The target is a DUF1884 domain-containing protein from Thermococcaceae.

Target sequence: MSNKNNVSLHIIDLLTSTISELKEEGFEPDLILVGPEFKKYLSEEMIGMLKMKVYYIEELGSDAIIADSKYLGQLKKASKRISIEPLLKELEWEKVLKELPEIKEELE

Starting nanobody, numbered sequentially along the chain: QVQLQESGGGLVQAGGSLRLSCAASGRTSGILRMGWFRQAPGKEREFVAAIYWYSGSTNYADSVKGRFTISRDNAKNTVYLQMNSLKPEDTAVYYCAAQKISSGSYSFDYWGQGTQVTVSS

This is the structural model for those sequences.
Amino acid sequence: MSNKNNVSLHIIDLLTSTISELKEEGFEPDLILVGPEFKKYLSEEMIGMLKMKVYYIEELGSDAIIADSKYLGQLKKASKRISIEPLLKELEWEKVLKELPEIKEELE
Amino acid sequence: QVQLQESGGGLVQAGGSLRLSCAASGRTSGILRMGWFRQAPGKEREFVAAIYWYSGSTNYADSVKGRFTISRDNAKNTVYLQMNSLKPEDTAVYYCAAQKISSGSYSFDYWGQGTQVTVSS
Repeated sequence: MSNKNNVSLHIIDLLTSTISELKEEGFEPDLILVGPEFKKYLSEEMIGMLKMKVYYIEELGSDAIIADSKYLGQLKKASKRISIEPLLKELEWEKVLKELPEIKEELE
Repeated sequence: QVQLQESGGGLVQAGGSLRLSCAASGRTSGILRMGWFRQAPGKEREFVAAIYWYSGSTNYADSVKGRFTISRDNAKNTVYLQMNSLKPEDTAVYYCAAQKISSGSYSFDYWGQGTQVTVSS
């Protein structure tokens, strides 16, 4: 009944889609830098399944960075920065729309 | 740079069923969600259904819950909308849409040209 399970599923899609995009560009991502707010929605099982080195970086806040460590001199190309905030806002917006159907029509 | 092509629209009697397909081509890596929207004449485009690409988690508009089912086939880069118990109110152009991670805002930025669904009473 908790929204944590739904957010966790959305995080899996966010991570998997990001890894897929890096792989299409020729990289093999093997590390993730995680902010404390992003961390709240990651389970240890999820992290274990990714087989990635994990570093927790306070300054990242709601963000994470997925990177290929073999290309440290090219991190702008070999990494992608992602955020939990759009997923959280979307879930909150869905709750508001269900409670106020008239608003839903105007916002689309 | 992903291209979306809908198919499966047509004319159907109330109570009937249709199955829409949307094939994605081009740069399809990084798809986060795919979904369907619809727009009836003189109305705003409205959300119908969406599916997260890897987990398969789904969302539906209240007006279609229990009647429509969204699914995907990742090997074919295709999403489907099974529409059952159709009503005249479902008459609209149905648009396929996709979210890619590269958009940054995770908004639906990629759209097909639409397929007409007409439900006669």

Every structure and effect on binding described here comes from computation, not experiment.

## Variant 1: Tyr52→Trp and Ser55→Thr

In the binder's CDR2, Tyr52 rests against the target's His10 and Asp13, while Ser55 hydrogen-bonds to Asp13. With both changes, the binder is predicted to bind more readily, and this becomes the working design.

Trp52 keeps the old contacts and reaches the target's Leu87. Thr55 preserves the hydrogen bonding and adds packing against the target's Ile12 and Asp13, and the binder's Gly30 gains a backbone hydrogen bond to target Ser17. Fuller packing may explain the gain, though this variant cannot apportion it between the changes.

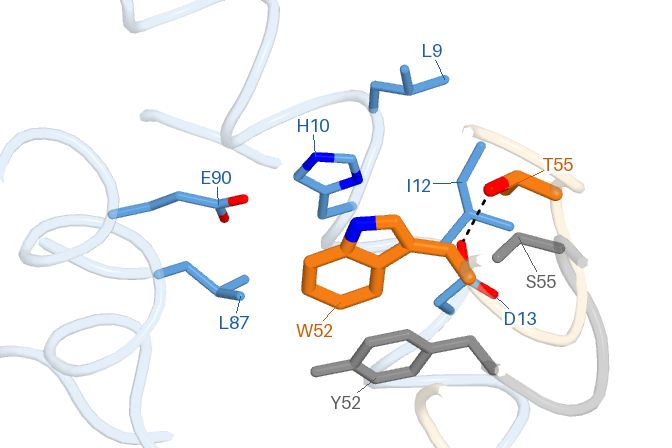
Tyr52→Trp and Ser55→Thr near the target's His10, Ile12, Asp13 and Leu87, with old side chains gray, new ones orange and target residues blue. Each close-up shows one of several predicted models, with close polar atoms joined by dashes; the text follows the consensus of the predictions, so the two can differ.

## Variant 2: Trp52→Leu and Asn59→Met

Trp52 lies across the target's His10, Asp13 and Leu87; Asn59, also in CDR2, has no stable contact. The prediction is a severe impairment.

No reliable bound arrangement emerges. Loss of the broad ring is a plausible cause, but Met59 may contribute.

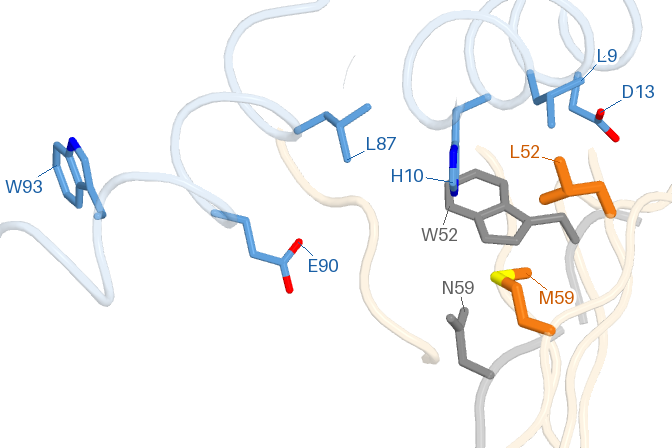
Trp52→Leu and Asn59→Met, with the target's His10, Asp13 and Leu87.

## Variant 3: Tyr54→Gln

Tyr54 in CDR2 touches the target's Asp13, Thr16 and Ser17, with a backbone hydrogen bond to Asp13. Modelled binding deteriorates.

Gln54 holds Asp13 and Thr16 but loses Ser17, as does the binder's Gly30. New polar links from the binder's Lys100 and Ser102 to target Glu21 apparently do not compensate.

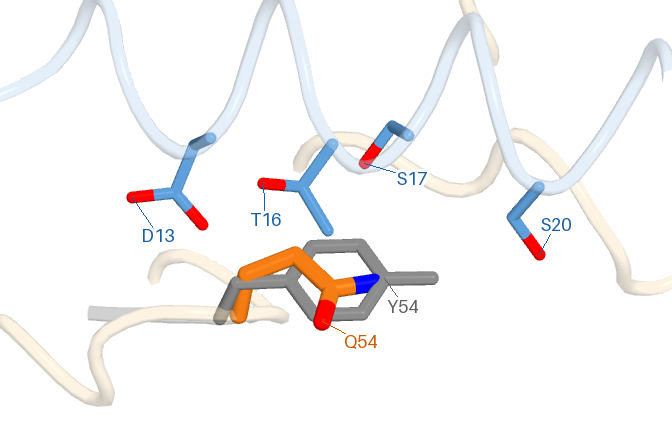
Tyr54→Gln beside the target's Asp13, Thr16 and Ser17.

## Variant 4: Leu32→Pro

Leu32 in CDR1 sits against the target's Asp13 and Leu14. The predicted direction for binding is downward.

The complex cannot be modelled with confidence. Proline has less reach and restricts the backbone, so it may distort the loop.

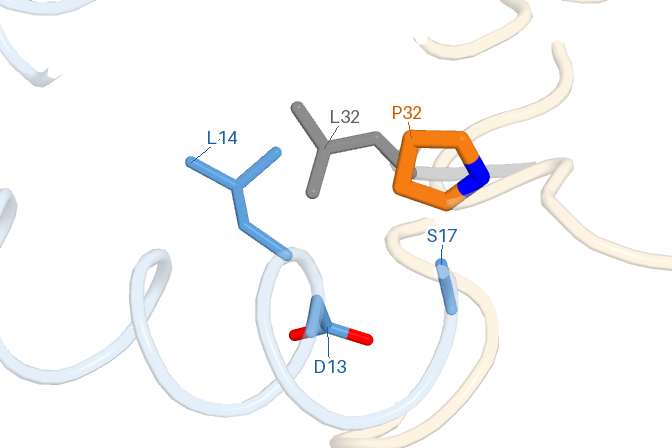
Leu32→Pro near the target's Asp13, Leu14 and Ser17.

## Variant 5: Ser29→Gly

Ser29 in CDR1 leans on the target's Ser20 and Glu24. The binder is now expected to bind more readily, and Gly29 joins the working design.

Both Gly29 and the neighbouring Thr28 form backbone hydrogen bonds to Glu24. Removing the side chain probably lets the loop turn its backbone toward the carboxylate.

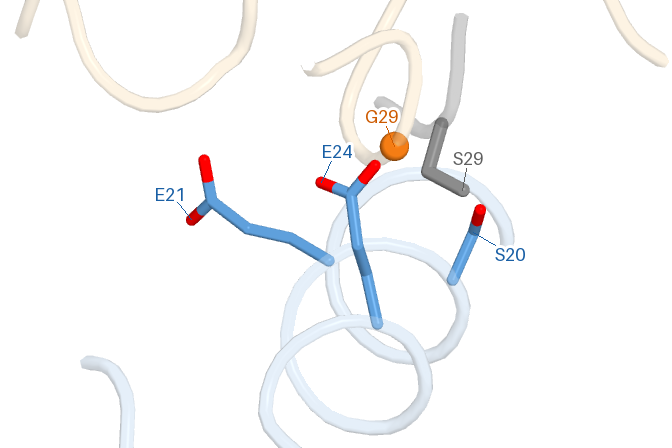
Ser29→Gly beside the target's Ser20, Glu21 and Glu24.

## Variant 6: Thr55→Ser

Thr55 hydrogen-bonds to the target's Asp13 and packs against it and Ile12. Restoring serine is a probable wash in the model, and threonine stays.

Ser55 keeps the hydrogen bonding and touches the target's Leu9 instead of Ile12. The methyl group seems dispensable, which points to Trp52 as the main source of the first variant's gain.

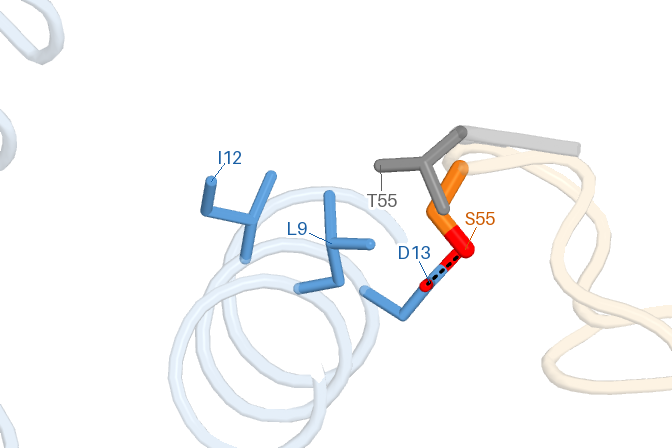
Thr55→Ser near the target's Leu9, Ile12 and Asp13.

## Variant 7: Gly29→Asp and Gly30→Tyr

Gly29 bonds through its backbone to the target's Glu24, while Gly30 only grazes Ser17, Ser20 and Glu21. Predicted binding deteriorates sharply.

The model finds no dependable placement. Aspartate could repel the nearby glutamates, and tyrosine could crowd the helix; either or both may be responsible.

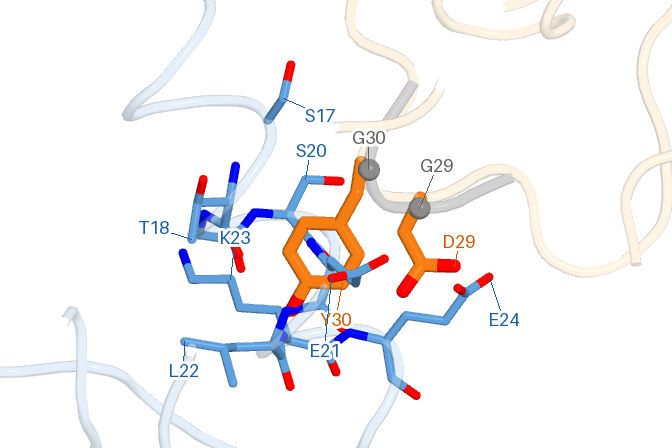
Gly29→Asp and Gly30→Tyr, laid onto the earlier design's pose, with the target's Ser17, Ser20, Glu21 and Glu24.

## Variant 8: Tyr54→Glu

In the working design, Tyr54 covers the target's Thr16 and Ser17 and hydrogen-bonds to Ser20 and, through its backbone, Asp13. Computed binding moves downward.

Glu54 retains Asp13 and Thr16 but loses both serines. Negative charge near Asp13 may hurt, yet neutral glutamine also fell short, making the missing Ser17 contact a likelier common cause.

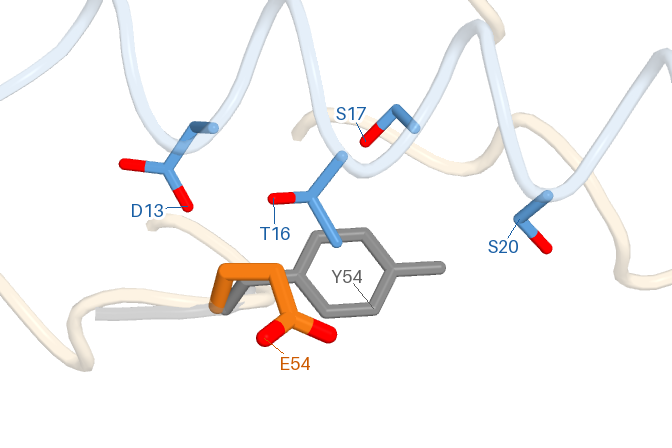
Tyr54→Glu beside the target's Asp13, Thr16, Ser17 and Ser20.

## Variant 9: Leu32→Tyr

Leu32 packs against the target's Asp13 and Leu14. With tyrosine here, the binder is predicted to bind less readily.

Tyr32 touches the same residues, but the binder's Trp52 loses target Leu87. The larger ring may disturb its neighbour's fit.

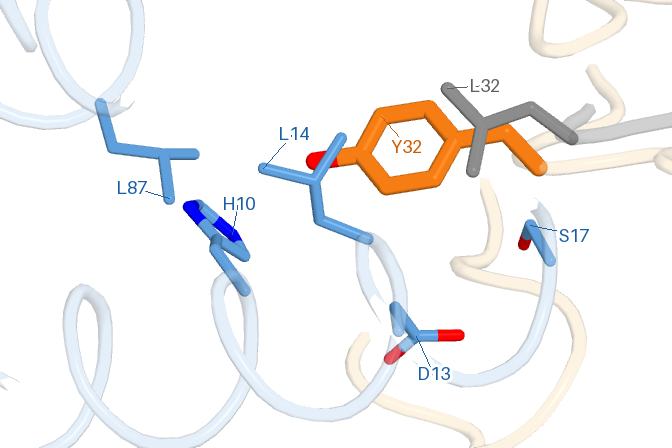
Leu32→Tyr among the target's His10, Asp13, Leu14 and Leu87.

## Variant 10: Tyr54→Asn

Tyr54 spans the target helix from Asp13 to Ser20. Asparagine is predicted to make little difference, and tyrosine stays.

Asn54 gives up Ser20 but still touches Thr16, and its side chain hydrogen-bonds to Asp13 and Ser17. The short amide seems placed to engage Ser17 where the longer glutamine is not.

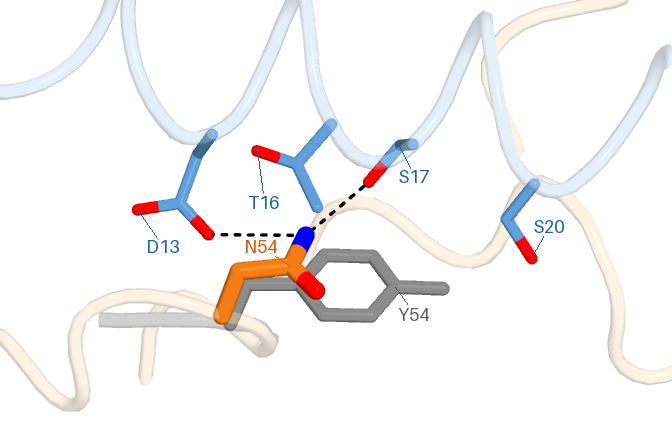
Tyr54→Asn beside the target's Asp13, Thr16, Ser17 and Ser20.

## Variant 11: Arg27→Leu

Arg27 in CDR1 packs against the target's Glu24 and forms salt bridges with it and Glu25. Modelled binding worsens.

Leu27 makes no lasting contact, and the binder's Thr28 and Gly29 lose their backbone bonds to Glu24. A polar partner for this acidic patch probably helps hold the loop in place.

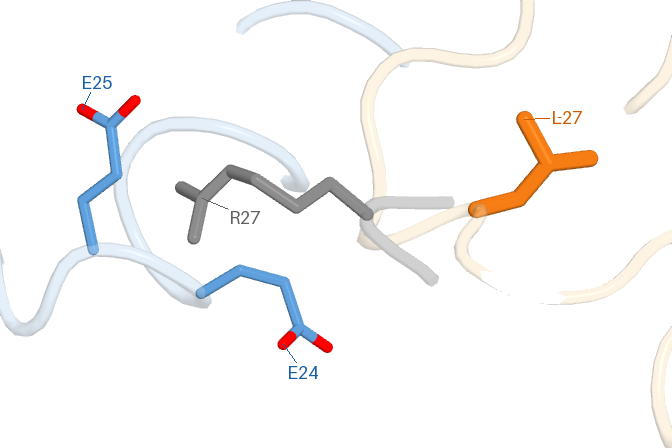
Arg27→Leu near the target's Glu24 and Glu25.

## Variant 12: Tyr54→Phe

The Tyr54 ring lies on the target's Thr16 and Ser17, with its hydroxyl bonded to Ser20. Predicted binding shifts in neither direction, and the working design stands.

Phe54 keeps the ring packing and the backbone bond to target Asp13. The Ser20 bond disappears, as does the salt bridge from the binder's Arg27 to target Glu25, so neither appears essential.

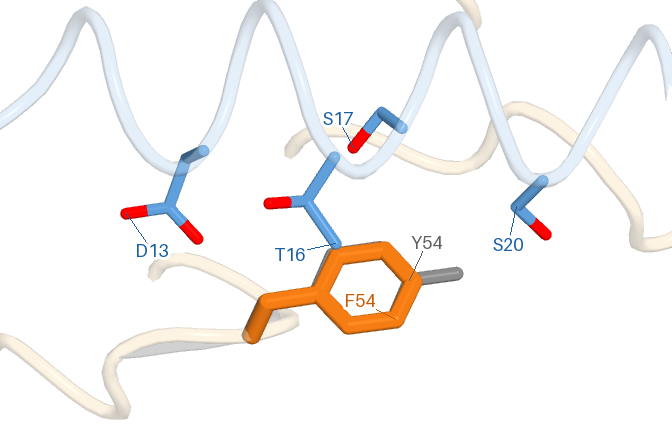
Tyr54→Phe beside the target's Thr16, Ser17 and Ser20.

## Variant 13: Tyr106→Trp

Tyr106 in CDR3 rests on the target's Leu14, Pro86 and Leu87 and hydrogen-bonds to the backbone of Ser83. The binder is now expected to bind more readily, and Trp106 enters the working design.

Trp106 covers the same nonpolar residues but hydrogen-bonds to target Glu90 instead. Nearby, the binder's Ile101 trades target Leu14 for Ser17, and its Ser102 bonds to target Glu21. The indole probably suits a hydrophobic patch with an acidic rim, offering both a broad face and an NH donor.

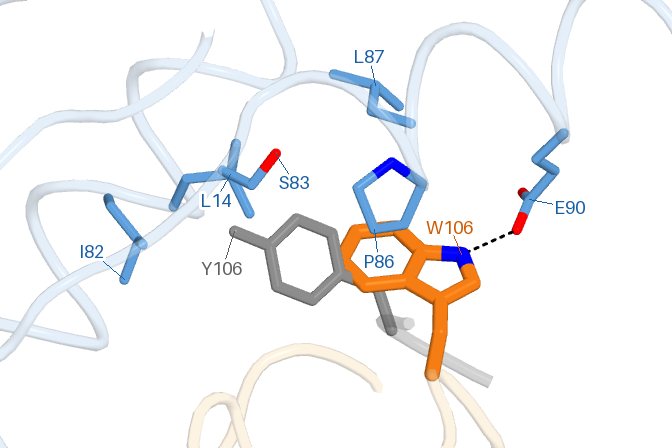
Tyr106→Trp with the target's Leu14, Ser83, Pro86, Leu87 and Glu90.

## Variant 14: Leu32→Asn

Leu32 supplies nonpolar packing against the target's Asp13 and Leu14. The model indicates a large impairment.

Asn32 abandons both for a hydrogen bond to target Ser17, and the binder's Trp106 loses its bond to target Glu90. Taken with proline and tyrosine, this suggests that the site needs leucine's shape as well as its hydrophobicity.

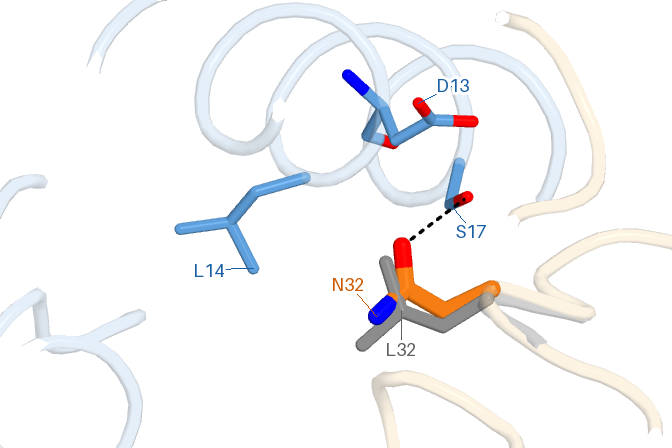
Leu32→Asn near the target's Asp13, Leu14 and Ser17.

## Variant 15: Trp52→Ser

Trp52 bridges the target's His10, Asp13 and Leu87. Computed binding deteriorates steeply.

No trustworthy complex is obtained. Serine is probably far too small to span these residues, and this lone change supports the idea that losing the ring also harmed the Leu52 variant.

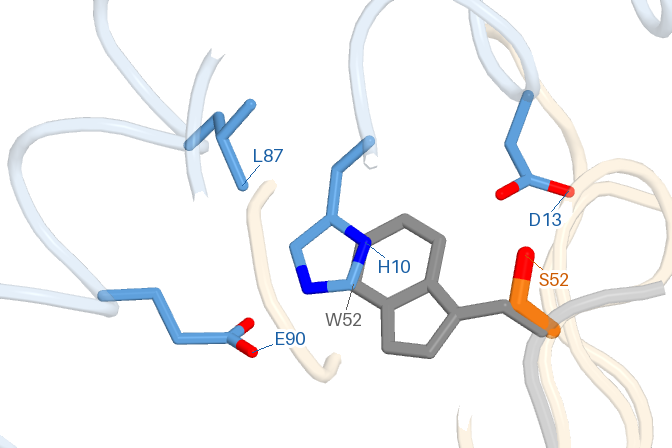
Trp52→Ser, laid onto the earlier design's pose, with the target's His10, Asp13 and Leu87.

## Variant 16: Arg27→His and Tyr54→Asn

Arg27 pairs with the target's Glu24 and Glu25, and Tyr54 lies along Thr16, Ser17 and Ser20. Predicted binding moves neither up nor down, and neither change is kept.

His27 still packs against Glu24 without the salt bridges, Asn54 again bonds to target Asp13 and Ser17, and the binder's Lys100 gains a salt bridge to target Glu21. Unlike leucine, histidine leaves the loop's backbone bonds to Glu24 intact, which may explain the tolerance.

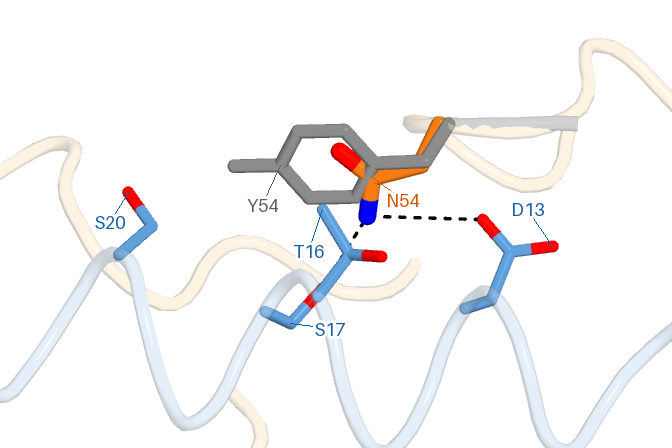
Tyr54→Asn beside the target's Asp13, Thr16, Ser17 and Ser20.

## What the predictions favor

The best design is variant 13, which carries Ser29→Gly, Tyr52→Trp, Ser55→Thr and Tyr106→Trp. Its interface is modelled with confidence, and it is predicted to bind far better than the starting nanobody.

Final sequence: QVQLQESGGGLVQAGGSLRLSCAASGRTGGILRMGWFRQAPGKEREFVAAIWWYTGSTNYADSVKGRFTISRDNAKNTVYLQMNSLKPEDTAVYYCAAQKISSGSWSFDYWGQGTQVTVSS

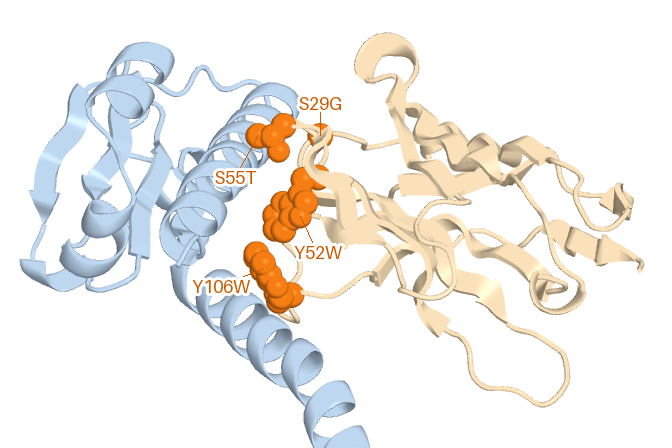
The whole final complex, with the target pale blue, the binder pale orange and side chains that differ from the start as orange spheres.

The predictions favor large aromatic side chains around the target's Leu87: binder Trp52 spanning to His10 and Asp13, and Trp106 covering Leu14 and Pro86 while bonding to Glu90. Binder position 32 prefers leucine against target Leu14.

Along the target helix, they favor serine or threonine at binder position 55 to hydrogen-bond with Asp13. Position 54 needs to engage target Ser17, whether through the ring of tyrosine or phenylalanine or the amide of asparagine. At the target's acidic Glu24, glycine at binder position 29 allows backbone bonding, supported by arginine, or apparently histidine, at 27.

They disfavor shrinking the binder's Trp52, placing proline, tyrosine or asparagine at 32, glutamine or glutamate at 54, or leucine at 27, and replacing the glycines at 29 and 30 together with aspartate and tyrosine.